Designing a minibinder against a DUF3347 domain-containing protein

A cysteine, set in a loop between an asparagine and a glycine, marks the site considered here on a DUF3347 domain-containing protein from Mucilaginibacter. The site is made mostly of loops, and the binder is a 64-residue helical protein. All structures and effects on binding below are computed estimates, not measurements.

Target sequence: MLKNKTILFALLVTLCTLNLRAQNHGSKNNIDTLVNSYMAIKSALIANNGTAAHYKANEMFNILKSQPDKGLSKDQRKVLIDYIDRLLDDGRLINESTDADEQRVHFATLSKNMYHLLKGLKANTYPIYEQYCPMKKTYWLSKKKVIENPYYNDYSKMLNCGNVTETLAPAK

Starting binder: MSEDLEMRLYRDYQFRLFKSILRENGIELSDEEAERLFEEFIDRYPFGGDMKESVEKFLKERLR

The two are predicted to dock like this:
Amino acid sequence: MLKNKTILFALLVTLCTLNLRAQNHGSKNNIDTLVNSYMAIKSALIANNGTAAHYKANEMFNILKSQPDKGLSKDQRKVLIDYIDRLLDDGRLINESTDADEQRVHFATLSKNMYHLLKGLKANTYPIYEQYCPMKKTYWLSKKKVIENPYYNDYSKMLNCGNVTETLAPAK
Amino acid sequence: MSEDLEMRLYRDYQFRLFKSILRENGIELSDEEAERLFEEFIDRYPFGGDMKESVEKFLKERLR
């Protein structure tokens, strides 16, 4: 009676594993796509564009739902599993608003969770900088050392408030 | 809080960090001397970044 559902489920799991192996051959690092989606949310907030941030958060959420573990080792996949639900929640909360100030509250949590994920994975292919603003008491991540603070905006006197607090060195 | 006040508080924070980095590099200055040097530094590096790296680069350039 449950035999057919078990066989169907096993076939779906088998197809998922085959797809992951095939995709692994053509990709350097699935995590680059996730990082880029995070940076797109950041860029939208720098522009004070809550509508853009909403759509970019939806893109990040969809990437996370796909379980972007292609090319990850067993240990790296364990790190992803530890943070994926938190990152999904962060993406959802940003996606549920178009108000940039509301989104920034959740972007701070997203940035903390993304930092811990990336530090544990050690899979980024370029330097990623943890940055901090003492006035907002918040962190974010950047591909550049130059400070553009997403908790302000690109016309604020405070746009450059921040300092690099850690460098996540690229993986080999 | 106004952005003018925020900027002033942020500059105070940056100045304290700047002095800490000078001490790490074996440089002790009076607050007045350090403040003049800091003003020159922020003119050179107005966009932020890695503070330690930028200060050390600034000191190296100034000694030439």

In the starting model, the binder's first helix lays E3, D4, E6 and M7 against target Y152, S156, K157 and M158, with L9, Y10 and Y13 around target P134 and M135. A binder loop meets target I147 and V164, and the third helix reaches target K145 and N163. Each mutant is made from the running best, initially this design, and compared with it.

1. How does E3Y alter the interaction between binder and target? The predicted interaction is greatly diminished. Near the start of the first helix, binder E3 hydrogen-bonds to target S156 and the backbone of K157, and rests against both. With tyrosine, the binder cannot be placed reliably. A bulky ring is probably a poor substitute for a carboxylate accepting hydrogen bonds from this loop, and E3 stays.

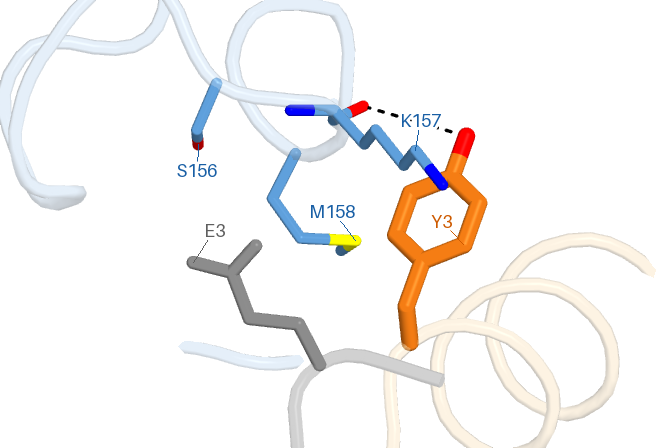
E3Y beside target S156, K157 and M158, with the old side chain gray, the new one orange and target residues blue. The close-ups each come from a single predicted structure, whose polar contacts are dashed; the text goes by what most predictions agree on, which may be fewer bonds.

2. Is it true that Q14N would impair recognition of the target? True, predicted recognition is impaired. Binder Q14, further along the first helix, has no consistent partner, and the shorter asparagine only grazes target N163. Binder D50 leaves target V164, and the backbone of binder M51 loses its hydrogen bond to N163. New links from binder G49 to target G162 and from D50 to target K145 apparently do not compensate, so Q14 stays.

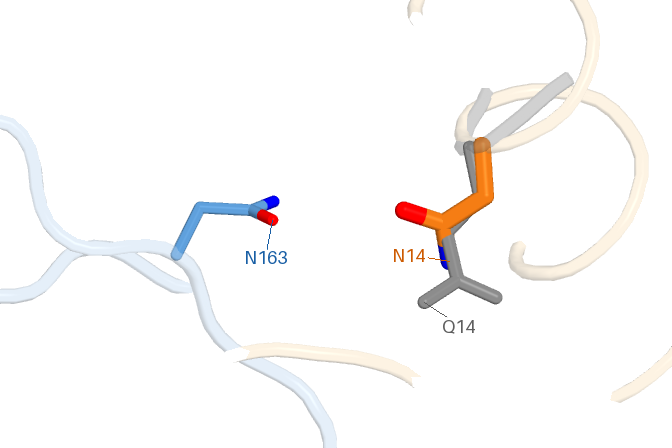
Q14N beside target N163.

3. Is complex formation favoured or disfavoured by E6P? Strongly disfavoured, in the prediction. Binder E6 hydrogen-bonds to target Y152 and lies against Y152 and M158, whereas the mutant finds no dependable arrangement. Proline removes the carboxylate and lacks the backbone NH that helices use, so it may both cost contacts and distort the first helix. The change is dropped.

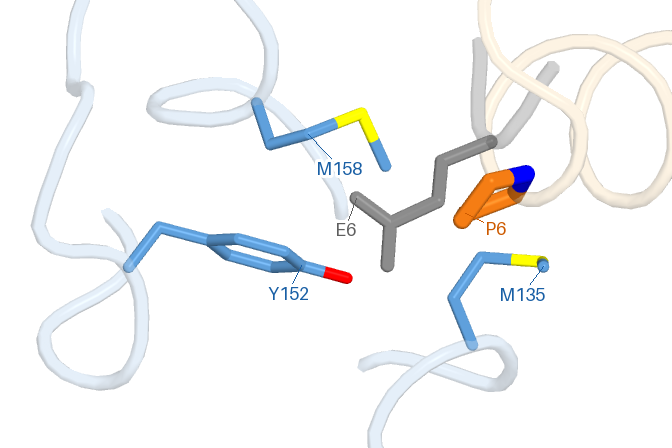
E6P with target M135, Y152 and M158.

4. Should D4Y be avoided? Yes, predicted binding drops. Binder D4, in the first helix, forms a salt bridge with target K157. The uncharged tyrosine makes no lasting contact, and neighbouring binder E3 stops nestling against target S156. The lost charge pair is the likely cost, and D4 is kept.

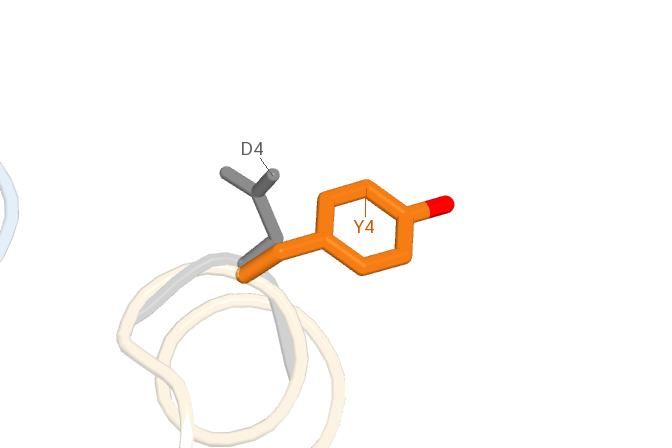
D4Y, with the old binder laid onto the new pose.

5. Quick check on E3A with Y13L: gain, loss, or wash? A predicted loss. Alanine cannot make the side-chain hydrogen bonds of binder E3 to target S156 and K157, and leucine replaces the ring that binder Y13 sets against target P134. The mutant's placement is uncertain, and either change in the first helix could be responsible. Neither is kept.

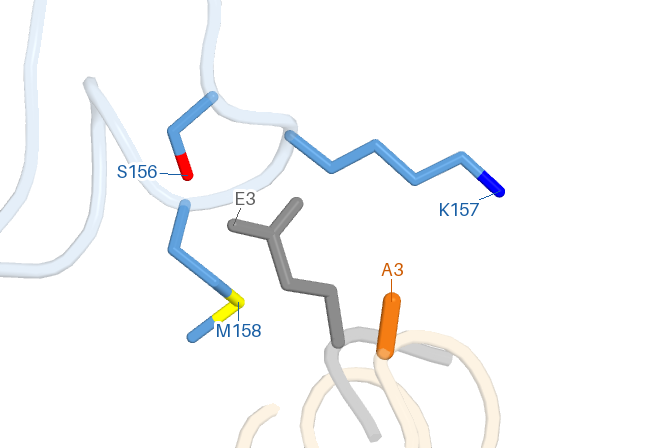
E3A with target S156, K157 and M158.

6. What does E53M do to the interaction? The modelled interaction is diminished. Binder E53, in the third helix, forms a salt bridge with target K145. Methionine still touches that lysine but offers no charge, which suggests that contact alone is not enough here. The running best is unchanged.

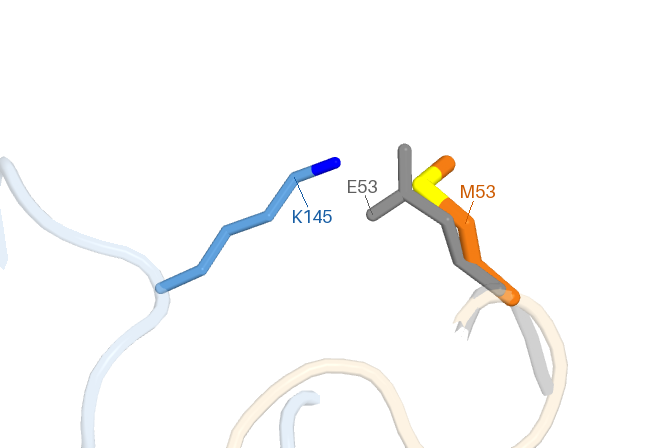
E53M beside target K145.

7. Would Y13H impair recognition of the target? No, recognition is predicted to improve. Histidine sits against target P134 as tyrosine does, and the differences lie elsewhere. Binder Q14 gains a hydrogen bond to target N163, and binder G48 a backbone hydrogen bond to target I147. Binder G49 and D50 let go of target V164, and binder M51 of N163. The smaller ring may let the binder settle differently. Y13H joins the running best.

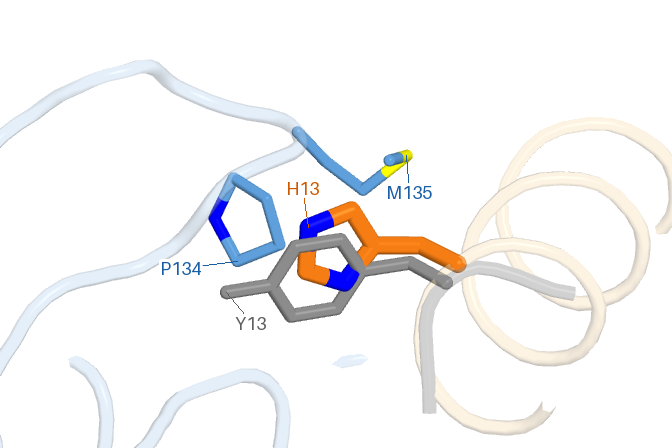
Y13H with target P134 and M135.

8. Does L17H favour or disfavour complex formation? It is predicted to disfavour it. Binder L17, a turn beyond H13, only brushes target N163, and histidine does the same. The contacts do not explain the result. L17 stays.

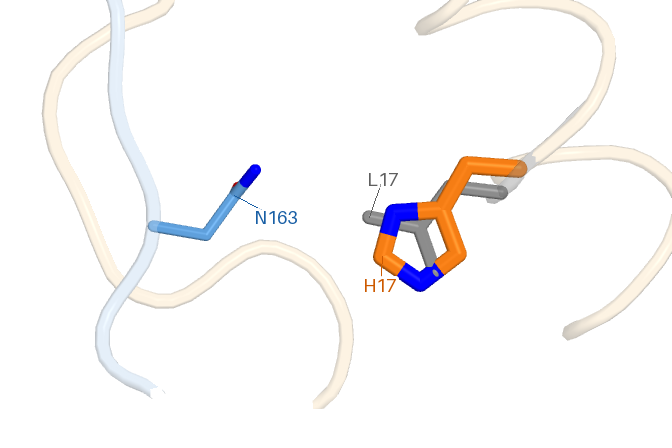
L17H beside target N163.

9. Should Y10F be avoided? No, it boosts predicted binding. In the middle of the first helix, binder Y10 lies among target P134, M135, M158 and C161 and hydrogen-bonds to the backbone of G162. Phenylalanine gives up that bond and M158 but keeps the other contacts and rests on G162, while binder E3 now reaches M158. This largely nonpolar patch seems to prefer a plain ring, perhaps because the hydroxyl's bond does not repay its removal from water. Y10F is carried forward.

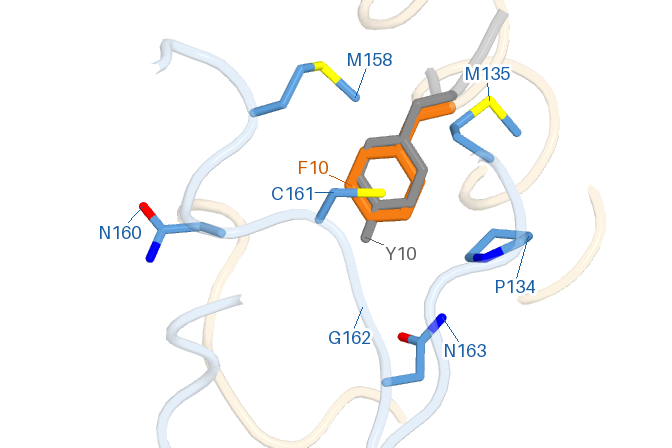
Y10F among target P134, M135, M158, C161 and G162.

10. L5E with E53D: gain, loss, or wash? A predicted gain. Binder position 5, in the first helix, has no regular target contact as leucine or glutamate, and D53 keeps the salt bridge to target K145 with a shorter side chain. Binder E3 no longer leans on target K157, and binder D50 loses a salt bridge to K145. These contacts do not account for the gain, and neither change can be credited alone. Both enter the running best.

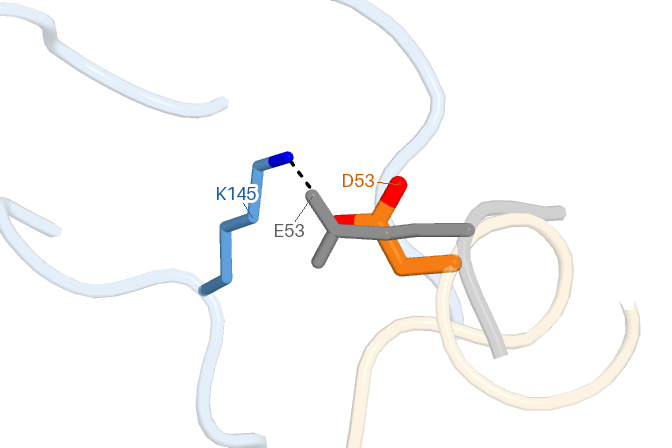
E53D beside target K145.

11. How do E3Y and F41Y together alter the interaction? The computed interaction is greatly diminished. Binder Y3 lies against target Y152 and M158 but lacks the glutamate's hydrogen bonds to target S156 and K157. Binder position 41, in the second helix, has no steady partner with either ring. Binder E6 gains contact with target M135, and binder D50 regains its bridge to target K145. Given mutant 1, E3Y is the likelier cause, though F41Y may contribute. Both are dropped.

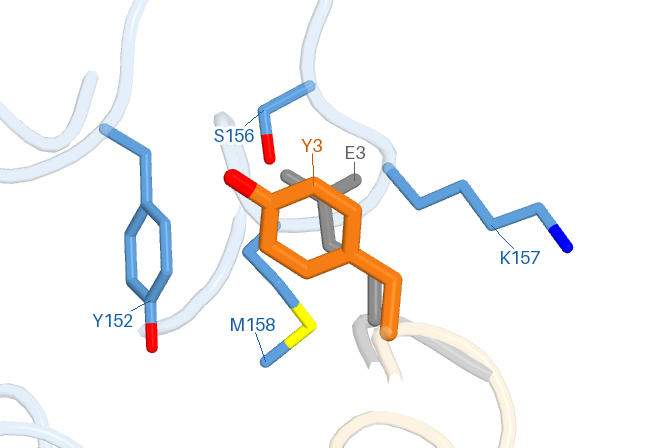
E3Y with target Y152, S156, K157 and M158.

12. Is it true that Q14N would impair recognition in the current running best? True, predicted recognition is severely impaired. Binder Q14 now hydrogen-bonds to target N163, but so does the asparagine. Binder E3 also regains contact with target K157, and binder D50 its bridge to target K145. Nothing in these contacts explains so large a drop. Q14 is retained.

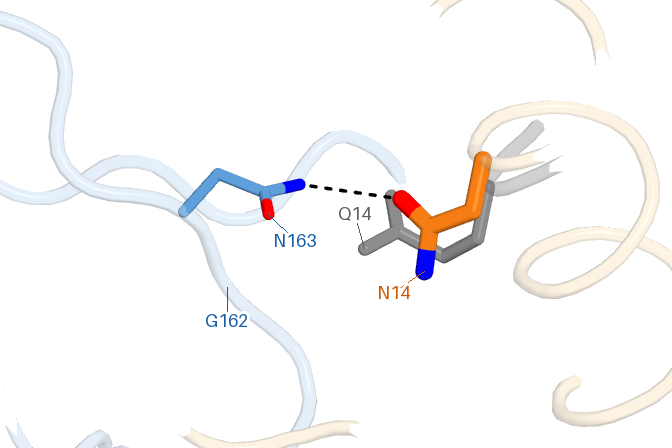
Q14N with target G162 and N163.

13. Is complex formation favoured or disfavoured by E3Y with V55T? Heavily disfavoured, as modelled. Tyrosine again removes the binder carboxylate that engages target S156 and K157, and no trustworthy placement emerges. Binder V55 has no consistent target contact, though a polar threonine could unsettle the third helix. The two effects cannot be separated, and neither change is kept.

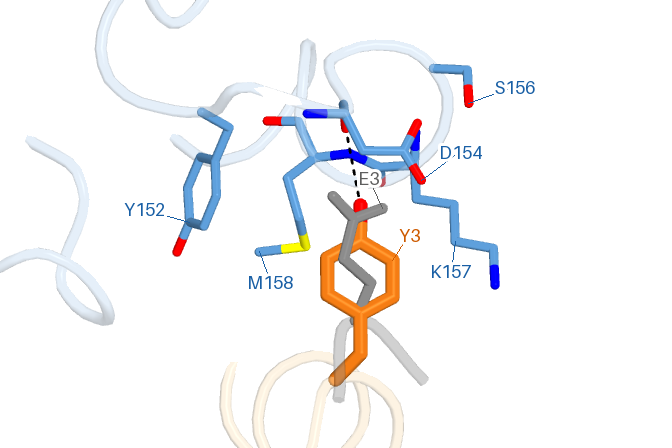
E3Y among target Y152, D154, S156, K157 and M158.

14. Should F10H be avoided? Yes, predicted binding drops sharply. Binder F10 fits against target P134, M135, C161 and G162, whereas with histidine the binder's position becomes uncertain. A smaller, more polar ring probably suits this patch poorly, in line with phenylalanine outdoing tyrosine. F10 stays.

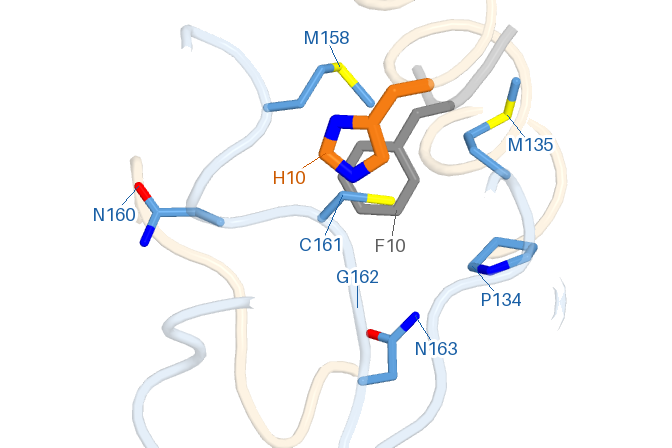
F10H among target P134, M135, M158, C161 and G162.

15. Quick check on E3M with E6P: gain, loss, or wash? A large predicted loss. Both binder glutamates go, along with the groups that hydrogen-bond to target Y152, S156 and K157, and the complex cannot be modelled with confidence. E6P is already damaging alone in mutant 3, so this says little about methionine at position 3. Both changes are discarded.

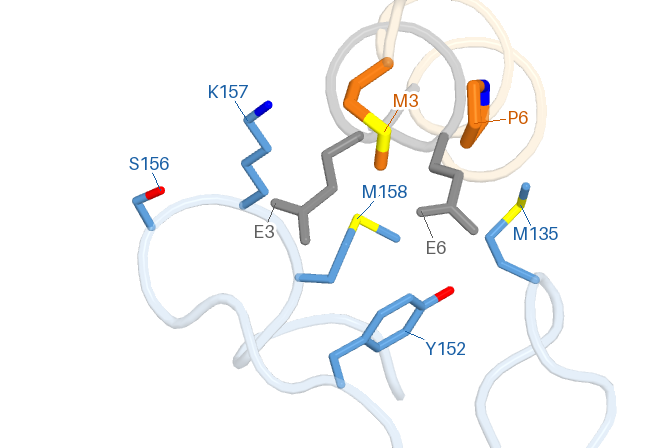
E3M and E6P with target M135, Y152, S156, K157 and M158.

16. How does E3Y alone alter the interaction of the current running best? The predicted interaction is diminished. As in mutant 11, binder Y3 settles against target Y152 and M158, and the hydrogen bonds to target S156 and the K157 backbone disappear. With no second change involved, this supports the inference that ring packing does not replace those polar contacts. E3 remains.

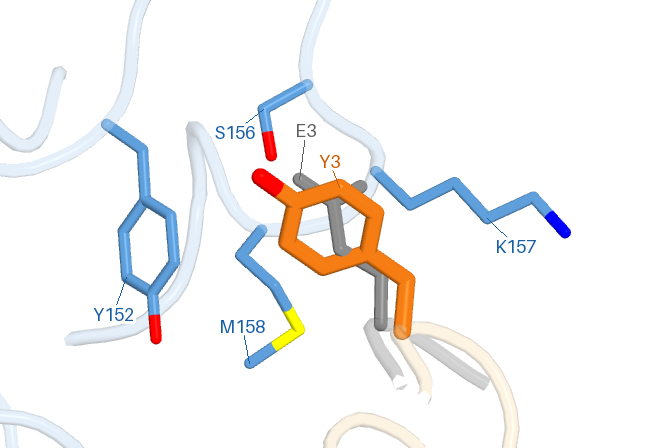
E3Y beside target Y152, S156, K157 and M158.

17. Would F10Y with Q14N impair recognition? Yes, modelled recognition is much poorer. Binder Y10 recovers its contact with target M158 and its hydrogen bond to the G162 backbone, while binder N14 only skims target N163. Binder E3 shifts its packing from M158 to target K157, and binder D50 stops resting on target K145. Each incoming residue also fares worse when compared singly, so both may contribute. Neither is adopted.

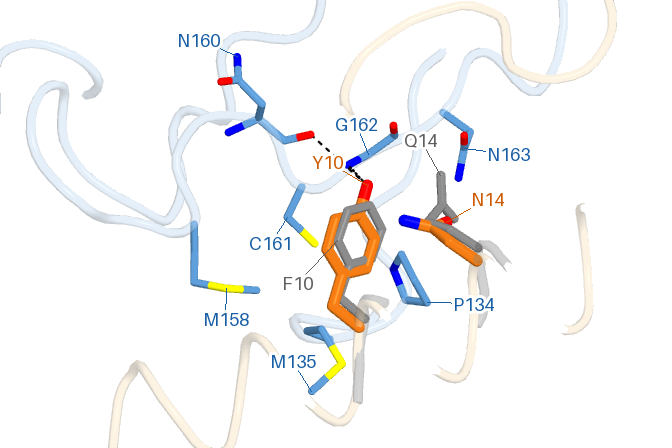
F10Y and Q14N with target P134, M135, M158, C161, G162 and N163.

18. Is complex formation favoured or disfavoured by H13Y? Strongly disfavoured, by prediction. Either ring touches target P134, but with tyrosine binder Q14 loses its hydrogen bond to target N163, binder F10 loses target M135, and binder E3 trades target M158 for K157. Backbone bonds return from binder G49 to target V164 and from binder M51 to N163. This partly reverses mutant 7, suggesting that position 13 influences how the whole binder sits. H13 stays.

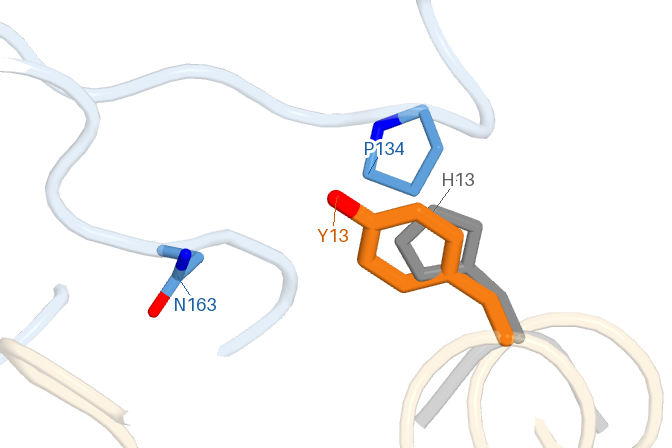
H13Y with target P134 and N163.

The best design overall is mutant 10, which carries L5E, Y10F, Y13H and E53D. It is predicted to bind far better than the starting design, and its interface is modelled with confidence.

Final binder: MSEDEEMRLFRDHQFRLFKSILRENGIELSDEEAERLFEEFIDRYPFGGDMKDSVEKFLKERLR

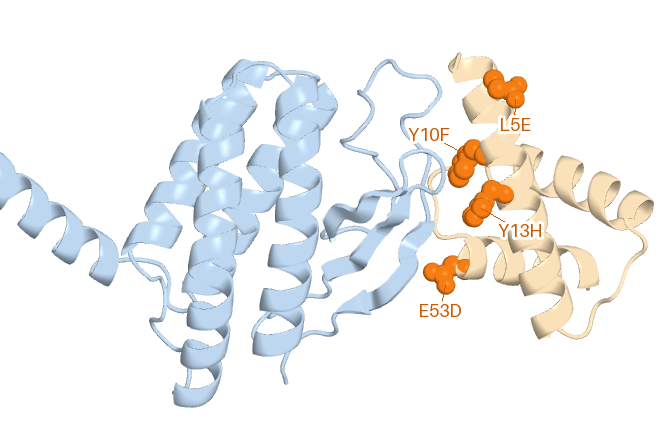
The whole final complex, with the target pale blue, the binder pale orange and the side chains that differ from the start as orange spheres.

The predictions favour a binder whose first helix carries most of the interface. At its centre they prefer a nonpolar ring, F10, against target P134, M135, C161 and G162. Binder M7 and L9 add contacts with target M158 and M135, though neither is varied here. Position 13 does better with histidine than tyrosine beside target P134, and position 14 with glutamine than asparagine beside target N163.

Around this centre, the predictions favour acidic side chains: binder E3 for target S156 and the K157 backbone, binder D4 for the charge of K157, and binder E6 for target Y152. On the third helix, an acid at position 53 pairs with target K145, with aspartate tested only alongside L5E. The binder loop completes the interface, G48 bonding to the backbone of target I147 and D50 touching target K145 and V164.

The predictions argue against tyrosine at binder positions 3, 4 and 13, proline at 6, a more polar ring at 10, asparagine at 14, histidine at 17, and methionine in place of the acid at 53.